Designing a minibinder against YhcU from Pontibacillus

Target, YhcU (possibly a single domain of the protein): MKVVTASTPEQQSYVRSLLDHFHRSILPSFFSKSYVDDLKTFGVLCQVELDEYTLQEIMEVTAALQTIQHILECLLEDGASPQLAQKFDRNQKIIEGHRIYFPFRFQDFTTTDVEFDLASVKPANHWLI

Starting binder, 81 residues: SESEKRLFYLQIELRALRRLLRKYREDLAALKRELRENPEDAREIRFDIKNAKRLIKIAKRFIRIVKRLIRETKERIRREQ

This is the structural model for those sequences.
């Protein structure tokens, strides 16, 4: 263990604000409002046990979420690239490694279809408790 | 005491955050050198620079939180003596 210290409520609150920002601002740039509401109902980017996270886990999650936000901003401004896709996939794995459900691939944000089928992304991570 | 134990762990956390901040600053400096040496890759390097700057800001925010908690804990210990 390299410093297994509890995170503070303020650090946890920062992560919650990032997750909320995704639902209120980032995801609506790519998907309809009703679809984003469905994603939230399905548990996407919803974490309730942040008080169990160590400092290291909070920092890793925060960095990954911030990086995904940056990638999606670049996608909107400048379009896709293989480098953005690689960075997205790496950070998506980090986020889900910390039990935050985020079942997207980069391509889900580049398609012209409005929304993908939620049934096809059924949360296998929910089963793996 | 519980306050003394809390102070000990907060000080460990502060050191870990300072080490992380130093790493991010070193990464940023290396990226800035890479930008000067490889202007044809500027767009990709600037992504990494902006990302490093955002991570530095987050680390600084978390350090401020821990510093405040350390001050409060030290004051609590003083009152308990």
């Amino acid at each position: 263990m390299k410093v297994v210290t509890a995170s503070t409520p303020e650090q946890q609150s920062y992560v919650r604000s990032l997750l909320d920002h995704f639902h209120r601002s980032i995801l609506p740039s790519f998907f309809s409002k009703s679809y984003v509401d469905d994603l939230k109902t399905f548990g996407v980017l919803c974490q309730v046990e942040l008080d169990e996270y160590t400092l290291q886990e909070i920092m890793e999650v925060t960095a990954a979420l911030q990086t995904i936000q940056h990638i999606l901003e670049c996608l909107l401004e400048d379009g896709a690239s293989p480098q953005l896709a690689q960075k997205f996939d790496r950070n998506q794995k980090i986020i889900e490694g910390h039990r935050i459900y985020f079942p997207f691939r980069f391509q889900d944000f580049t398609t012209t279809d409005v929304e993908f089928d939620l049934a096809s992304v059924k949360p296998a991570n929910h089963w793996l408790i | 005491s519980e306050s003394e134990k809390r102070l000990f762990y907060l000080q460990i956390e502060l050191r870990a955050l300072r080490r992380l901040l130093r790493k991010y600053r070193e990464d940023l400096a290396a990226l800035k050198r890479e930008l000067r040496e490889n202007p044809e890759d500027a767009r990709e390097i600037r992504f990494d620079i902006k990302n490093a700057k955002r991570l530095i800001k987050i680390a600084k925010r978390f350090i401020r939180i821990v510093k405040r908690l350390i001050r409060e804990t030290k004051e609590r210990i003083r009152r308990e003596q």

The site is mostly helical. Binder helix 1 lies near target T5, L55 and M59, while helix 2 runs from target D78 and K87, past H70 and Q66, to Y14 and T8. All structures and outcomes here are model predictions, with no experimental test behind them. Each variant is made from and compared with the reference, the best design so far. Mutations are always in the binder, and target residues are labelled as such.

1. Problem: E13 rests against target L55, and I58 against target Y14, T62 and Q66. What do E13I and I58W do? Solution: They bring a large predicted loss, with no reliable binding pose. Tryptophan may be too bulky for the space isoleucine fills, though E13I could also contribute.

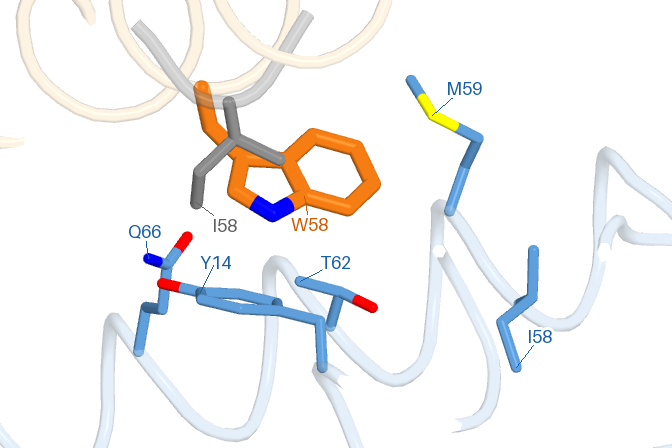
I58W near target Y14, T62 and Q66, with the old side chain gray, the new one orange and target residues blue. In every panel, a dashed line is a polar contact in that particular model; a bond that most other predictions lack is treated as absent in the text.

2. Problem: L17 touches target L55 and M59, while the binder's L55 touches target A63. How does L17I with L55Y fare? Solution: The predicted loss is large, and the binder cannot be placed confidently. Both positions stay hydrophobic, so altered branching or added bulk is a plausible cause.

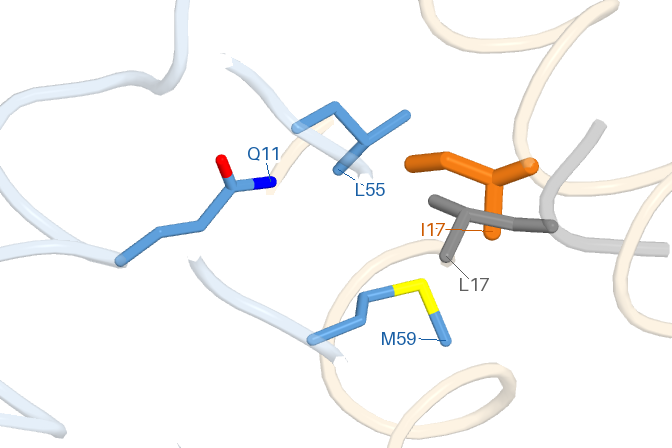
L17I beside target Q11, L55 and M59.

3. Problem: K50 lies against target H70, and I65 against target E10. What follows from K50R and I65L? Solution: A large loss is predicted, and no dependable pose emerges. The original contacts do not explain why such conservative mutations cost so much.

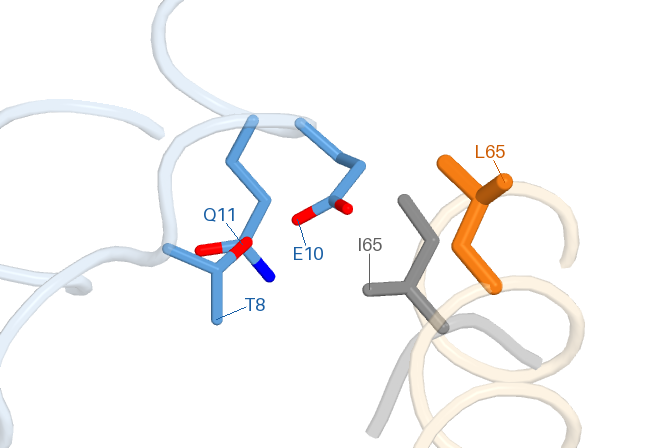
I65L near target T8, E10 and Q11.

4. Problem: Y9 contacts target T5, and F47 sits among target H70, I71, C74, L84 and K87. What happens with Y9F and F47M? Solution: This pair gives a large predicted loss and an uncertain pose. Flexible methionine may fill that pocket less well than a flat ring, although Y9F also removes a hydroxyl.

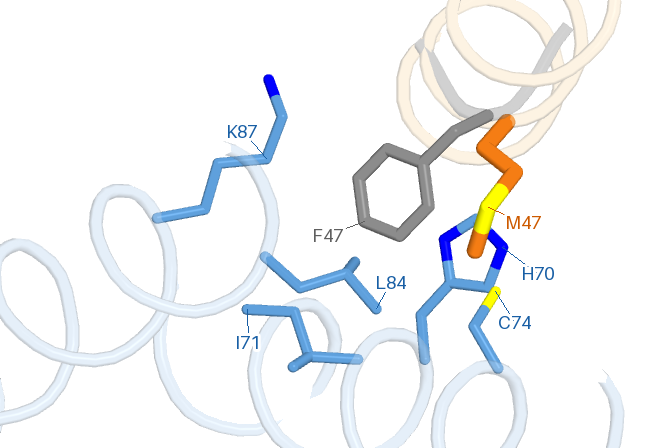
F47M, laid onto the reference pose, among target H70, I71, C74, L84 and K87.

5. Problem: L20 touches target M59. R54 lies against target Q66 and H70 and forms a salt bridge with target E73. How do L20Y and R54Q compare? Solution: The predicted gain is large, and this variant becomes the reference. Y20 keeps the contact with target M59, Q54 retains only target Q66, and F47 now also reaches target T67. The salt bridge appears dispensable. A broader ring at 20 or a shorter side chain at 54 may seat the helices better, but neither is tested alone.

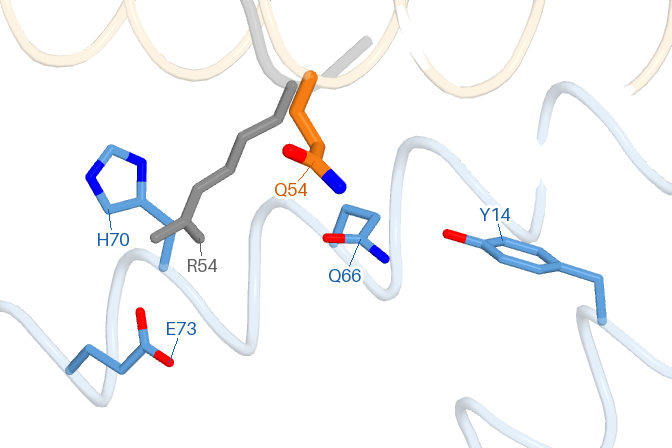
R54Q with target Y14, Q66, H70 and E73.

6. Problem: E44 contacts target Q83, and F47 occupies the pocket around target I71 and L84. What is the effect of E44D and F47Y? Solution: The result is a large predicted loss. D44 only grazes target S81 and Q83. Y47 hydrogen-bonds to target H70, E77 and D78 but leaves target T67, I71, L84 and K87, and N51 loses its hydrogen bond to target H70. The hydroxyl may draw the ring out of its hydrophobic seat.

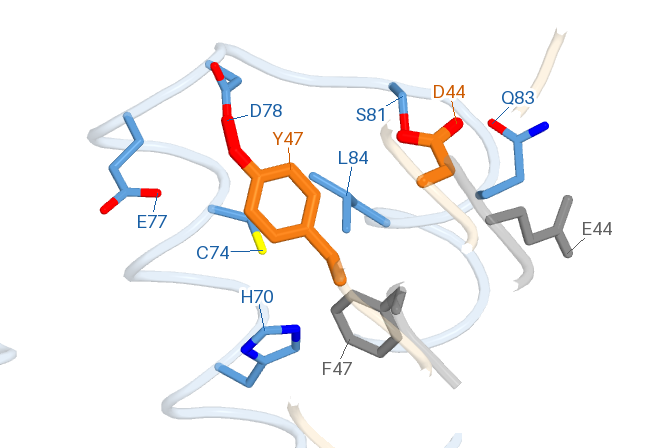
F47Y and E44D near target H70, C74, E77, D78, Q83 and L84.

7. Problem: A29 has no steady contact with the target, whereas F62 meets target Q11, Y14, I58 and M59. How does A29E with F62H perform? Solution: It suffers a large predicted loss, leaving no trustworthy pose. F62H is the likelier cause, since a smaller, polar ring should suit this largely hydrophobic patch poorly.

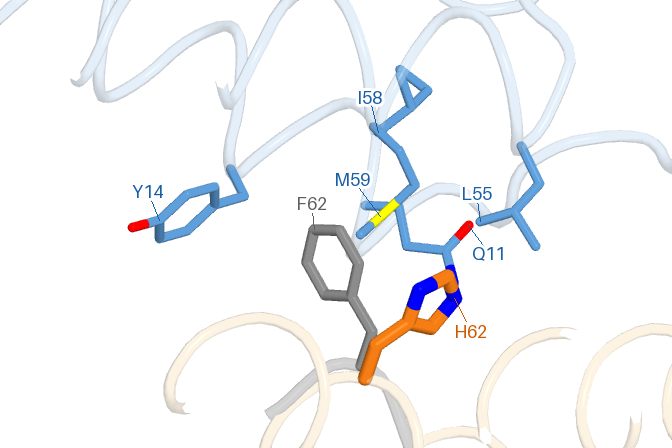
F62H, laid onto the reference pose, near target Q11, Y14, I58 and M59.

8. Problem: I12 touches target V3, and R61 touches target Y14. What do I12H and R61L change? Solution: The prediction is essentially unchanged, so the reference stays. Both new side chains keep the same partners, suggesting that these positions tolerate quite different chemistry.

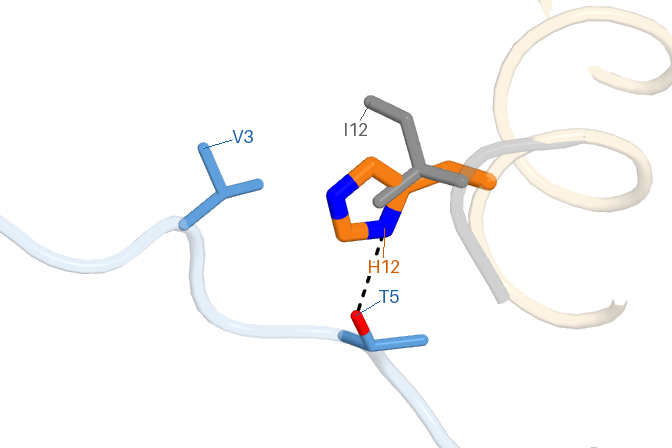
I12H beside target V3 and T5.

9. Problem: Y20 rests on target M59, and R61 on target Y14. What comes of Y20E and R61Y? Solution: A loss is predicted. Y61 still meets target Y14, but E20 has no lasting contact, and N51 packs against target T67 in place of F47. Since position 61 tolerated leucine, the likelier cost is a charged glutamate leaving target M59 uncovered.

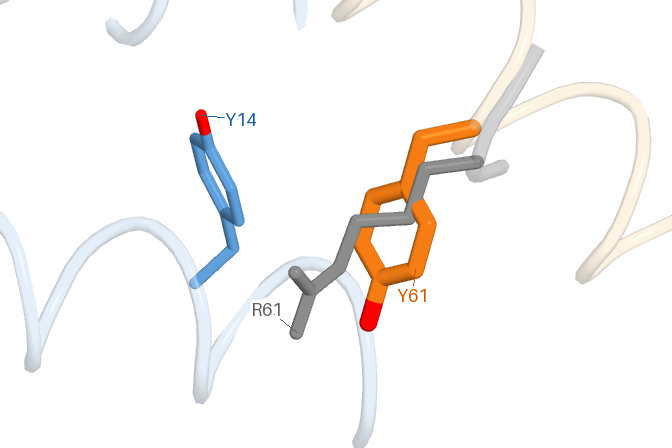
R61Y next to target Y14.

10. Problem: Y20 contacts target M59, while I58 contacts target Y14 and T62. Where do Y20W and I58K lead? Solution: They lead to a large predicted loss, without a credible pose. Lysine may bury a charge where a compact hydrocarbon fitted, and tryptophan may crowd position 20.

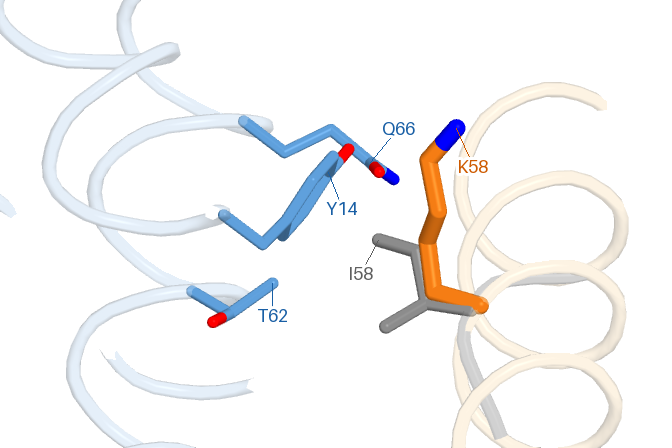
I58K near target Y14, T62 and Q66.

11. Problem: E44 lies against target Q83, and I58 against target Y14 and T62. How do E44R and I58S fare? Solution: The variant shows a large predicted loss. R44 makes no steady contact. S58 hydrogen-bonds to target Q66 but gives up its packing, and Q54 loses touch with that same glutamine. A hydrogen bond seems a poor exchange for isoleucine's fit, and R44 may also be repelled by target K87.

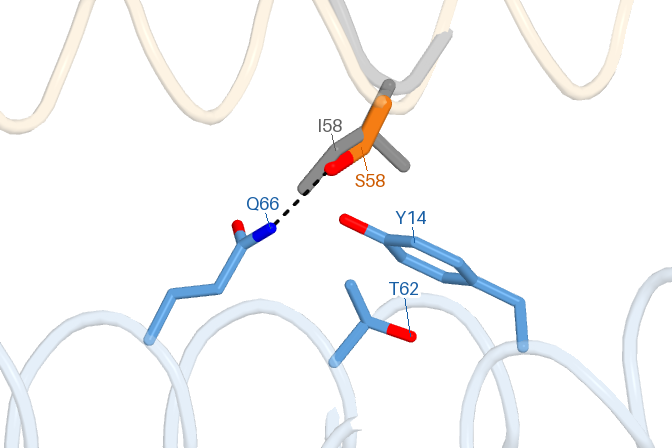
I58S with target Y14, T62 and Q66.

12. Problem: R46 has no steady target contact, and V66 only brushes target Q11. What do R46K and V66A do? Solution: They yield a predicted gain and are carried into the reference. Neither new residue holds a target contact, and three interactions disappear: E13 with target L55, F62 with target I58, and R68's salt bridge with target E10. The contacts do not explain the gain.

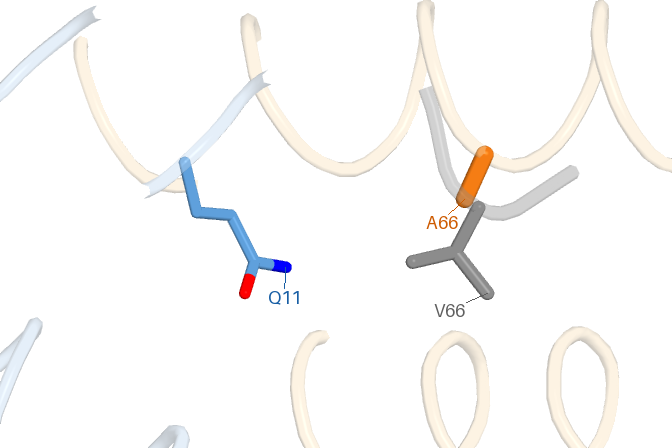
V66A near target Q11.

13. Problem: F47 sits in its pocket by target I71 and L84, and N51 hydrogen-bonds to target T67 and H70. What results from F47Y and N51Q? Solution: A large predicted loss results, and the pose is unresolved. Tyrosine may again fit poorly, while glutamine's extra carbon could misalign the hydrogen bonds.

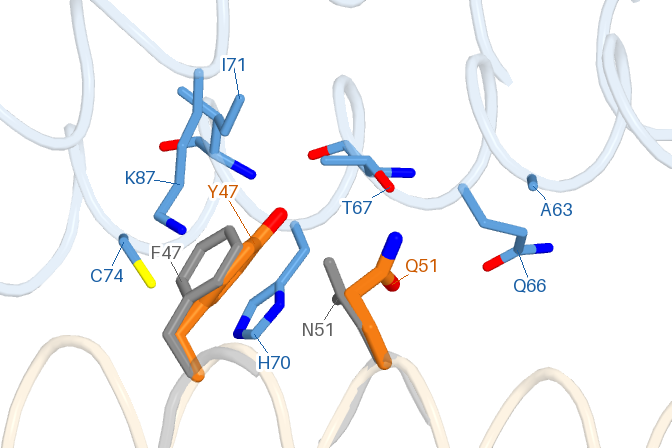
F47Y and N51Q, laid onto the reference pose, near target T67, H70, I71, C74 and K87.

14. Problem: N51 bonds to target T67 and H70, and F62 contacts target Q11, Y14 and M59. How does N51F with F62K compare? Solution: The predicted loss is large, with no convincing placement. Phenylalanine cannot make asparagine's side-chain hydrogen bonds, and lysine brings charge to a hydrophobic patch. Either could be responsible.

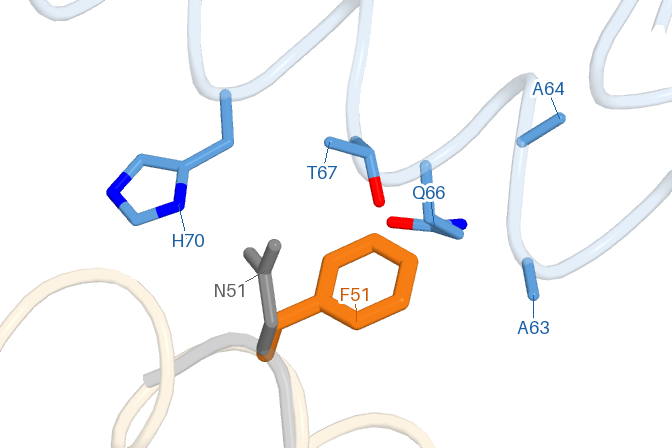
N51F, laid onto the reference pose, near target A63, Q66, T67 and H70.

15. Problem: L17 touches target L55, while E44 just reaches target Q83 and K87. What happens with L17F and E44W? Solution: A large loss is predicted, and the pose is unreliable. Both mutations add bulk, which may keep the helices from settling against the target.

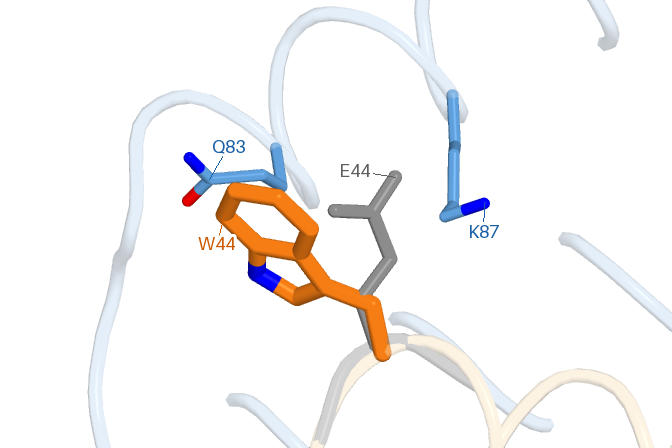
E44W, laid onto the reference pose, beside target Q83 and K87.

16. Problem: E13 contacts target T5 and T8 and hydrogen-bonds to target Q11, and L17 touches target L55. What follows from E13Y and L17T? Solution: The outcome is a large predicted loss with no confident docking. Tyrosine may disrupt glutamate's polar contacts, and threonine may be too short and polar to replace leucine.

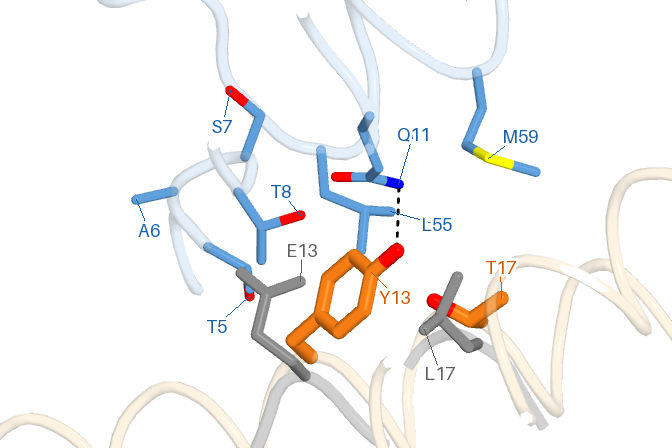
E13Y and L17T near target T5, T8, Q11, L55 and M59.

17. Problem: D48 forms a salt bridge with target K87, and I65 lies against target E10. What is the effect of D48E and I65V? Solution: A gain is predicted, making this the reference. The pose shifts: E48 only skims target H70 and K87, V65 meets target T8, R6 hydrogen-bonds to the backbone of target V4, and L10 reaches target T5. E13 loses target Q11, L17 loses target L55, and Y20 leaves target M59. Smaller valine may permit the shift, but D48E could equally contribute.

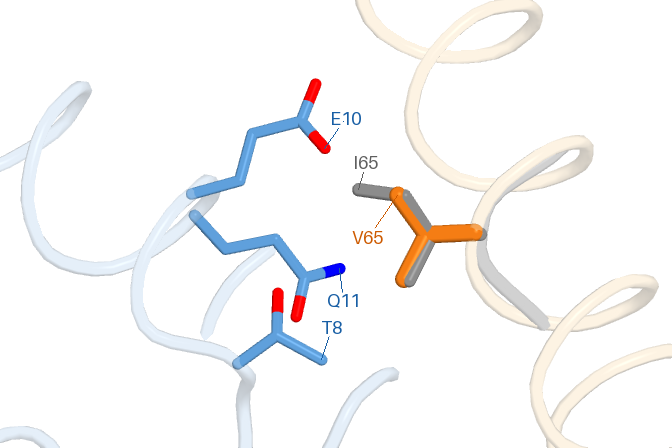
I65V, with the old binder laid onto the new pose, near target T8, E10 and Q11.

Variant 17 is the best design overall, a large predicted gain over the start with a confidently modelled interface. It carries L20Y, R46K, D48E, R54Q, I65V and V66A.

Final binder: SESEKRLFYLQIELRALRRYLRKYREDLAALKRELRENPEDAREIKFEIKNAKQLIKIAKRFIRVAKRLIRETKERIRREQ

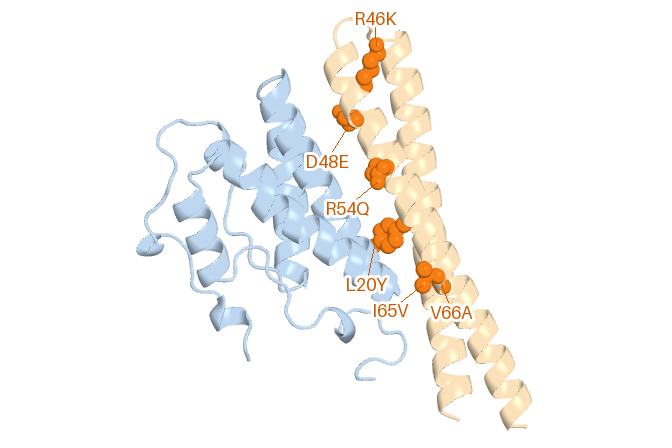
The final complex, with the target pale blue, the binder pale orange and side chains that differ from the start as orange spheres.

Because mutations came in pairs, individual preferences remain inferences. The predictions favor a hydrophobic core on binder helix 2: phenylalanine at 47 against target H70 and C74, isoleucine at 58 against target Y14 and T62, and phenylalanine at 62 against target I58 and M59. Asparagine at 51 supplies a hydrogen bond to target T67. On helix 1, they favor glutamate at 13 near target T5, leucine at 17 on target M59, and tyrosine at 20, which ends up hydrogen-bonded to target E60. Smaller residues at 54, 65 and 66 accompany predicted gains, while 12 and 61 appear tolerant.

The predictions argue against polar or charged replacements at 47, 58 and 62, extra bulk at 17, 51, 55 and 58, and replacing E44. They favor a close fit over added polar bonds: every predicted gain came with the loss of a salt bridge.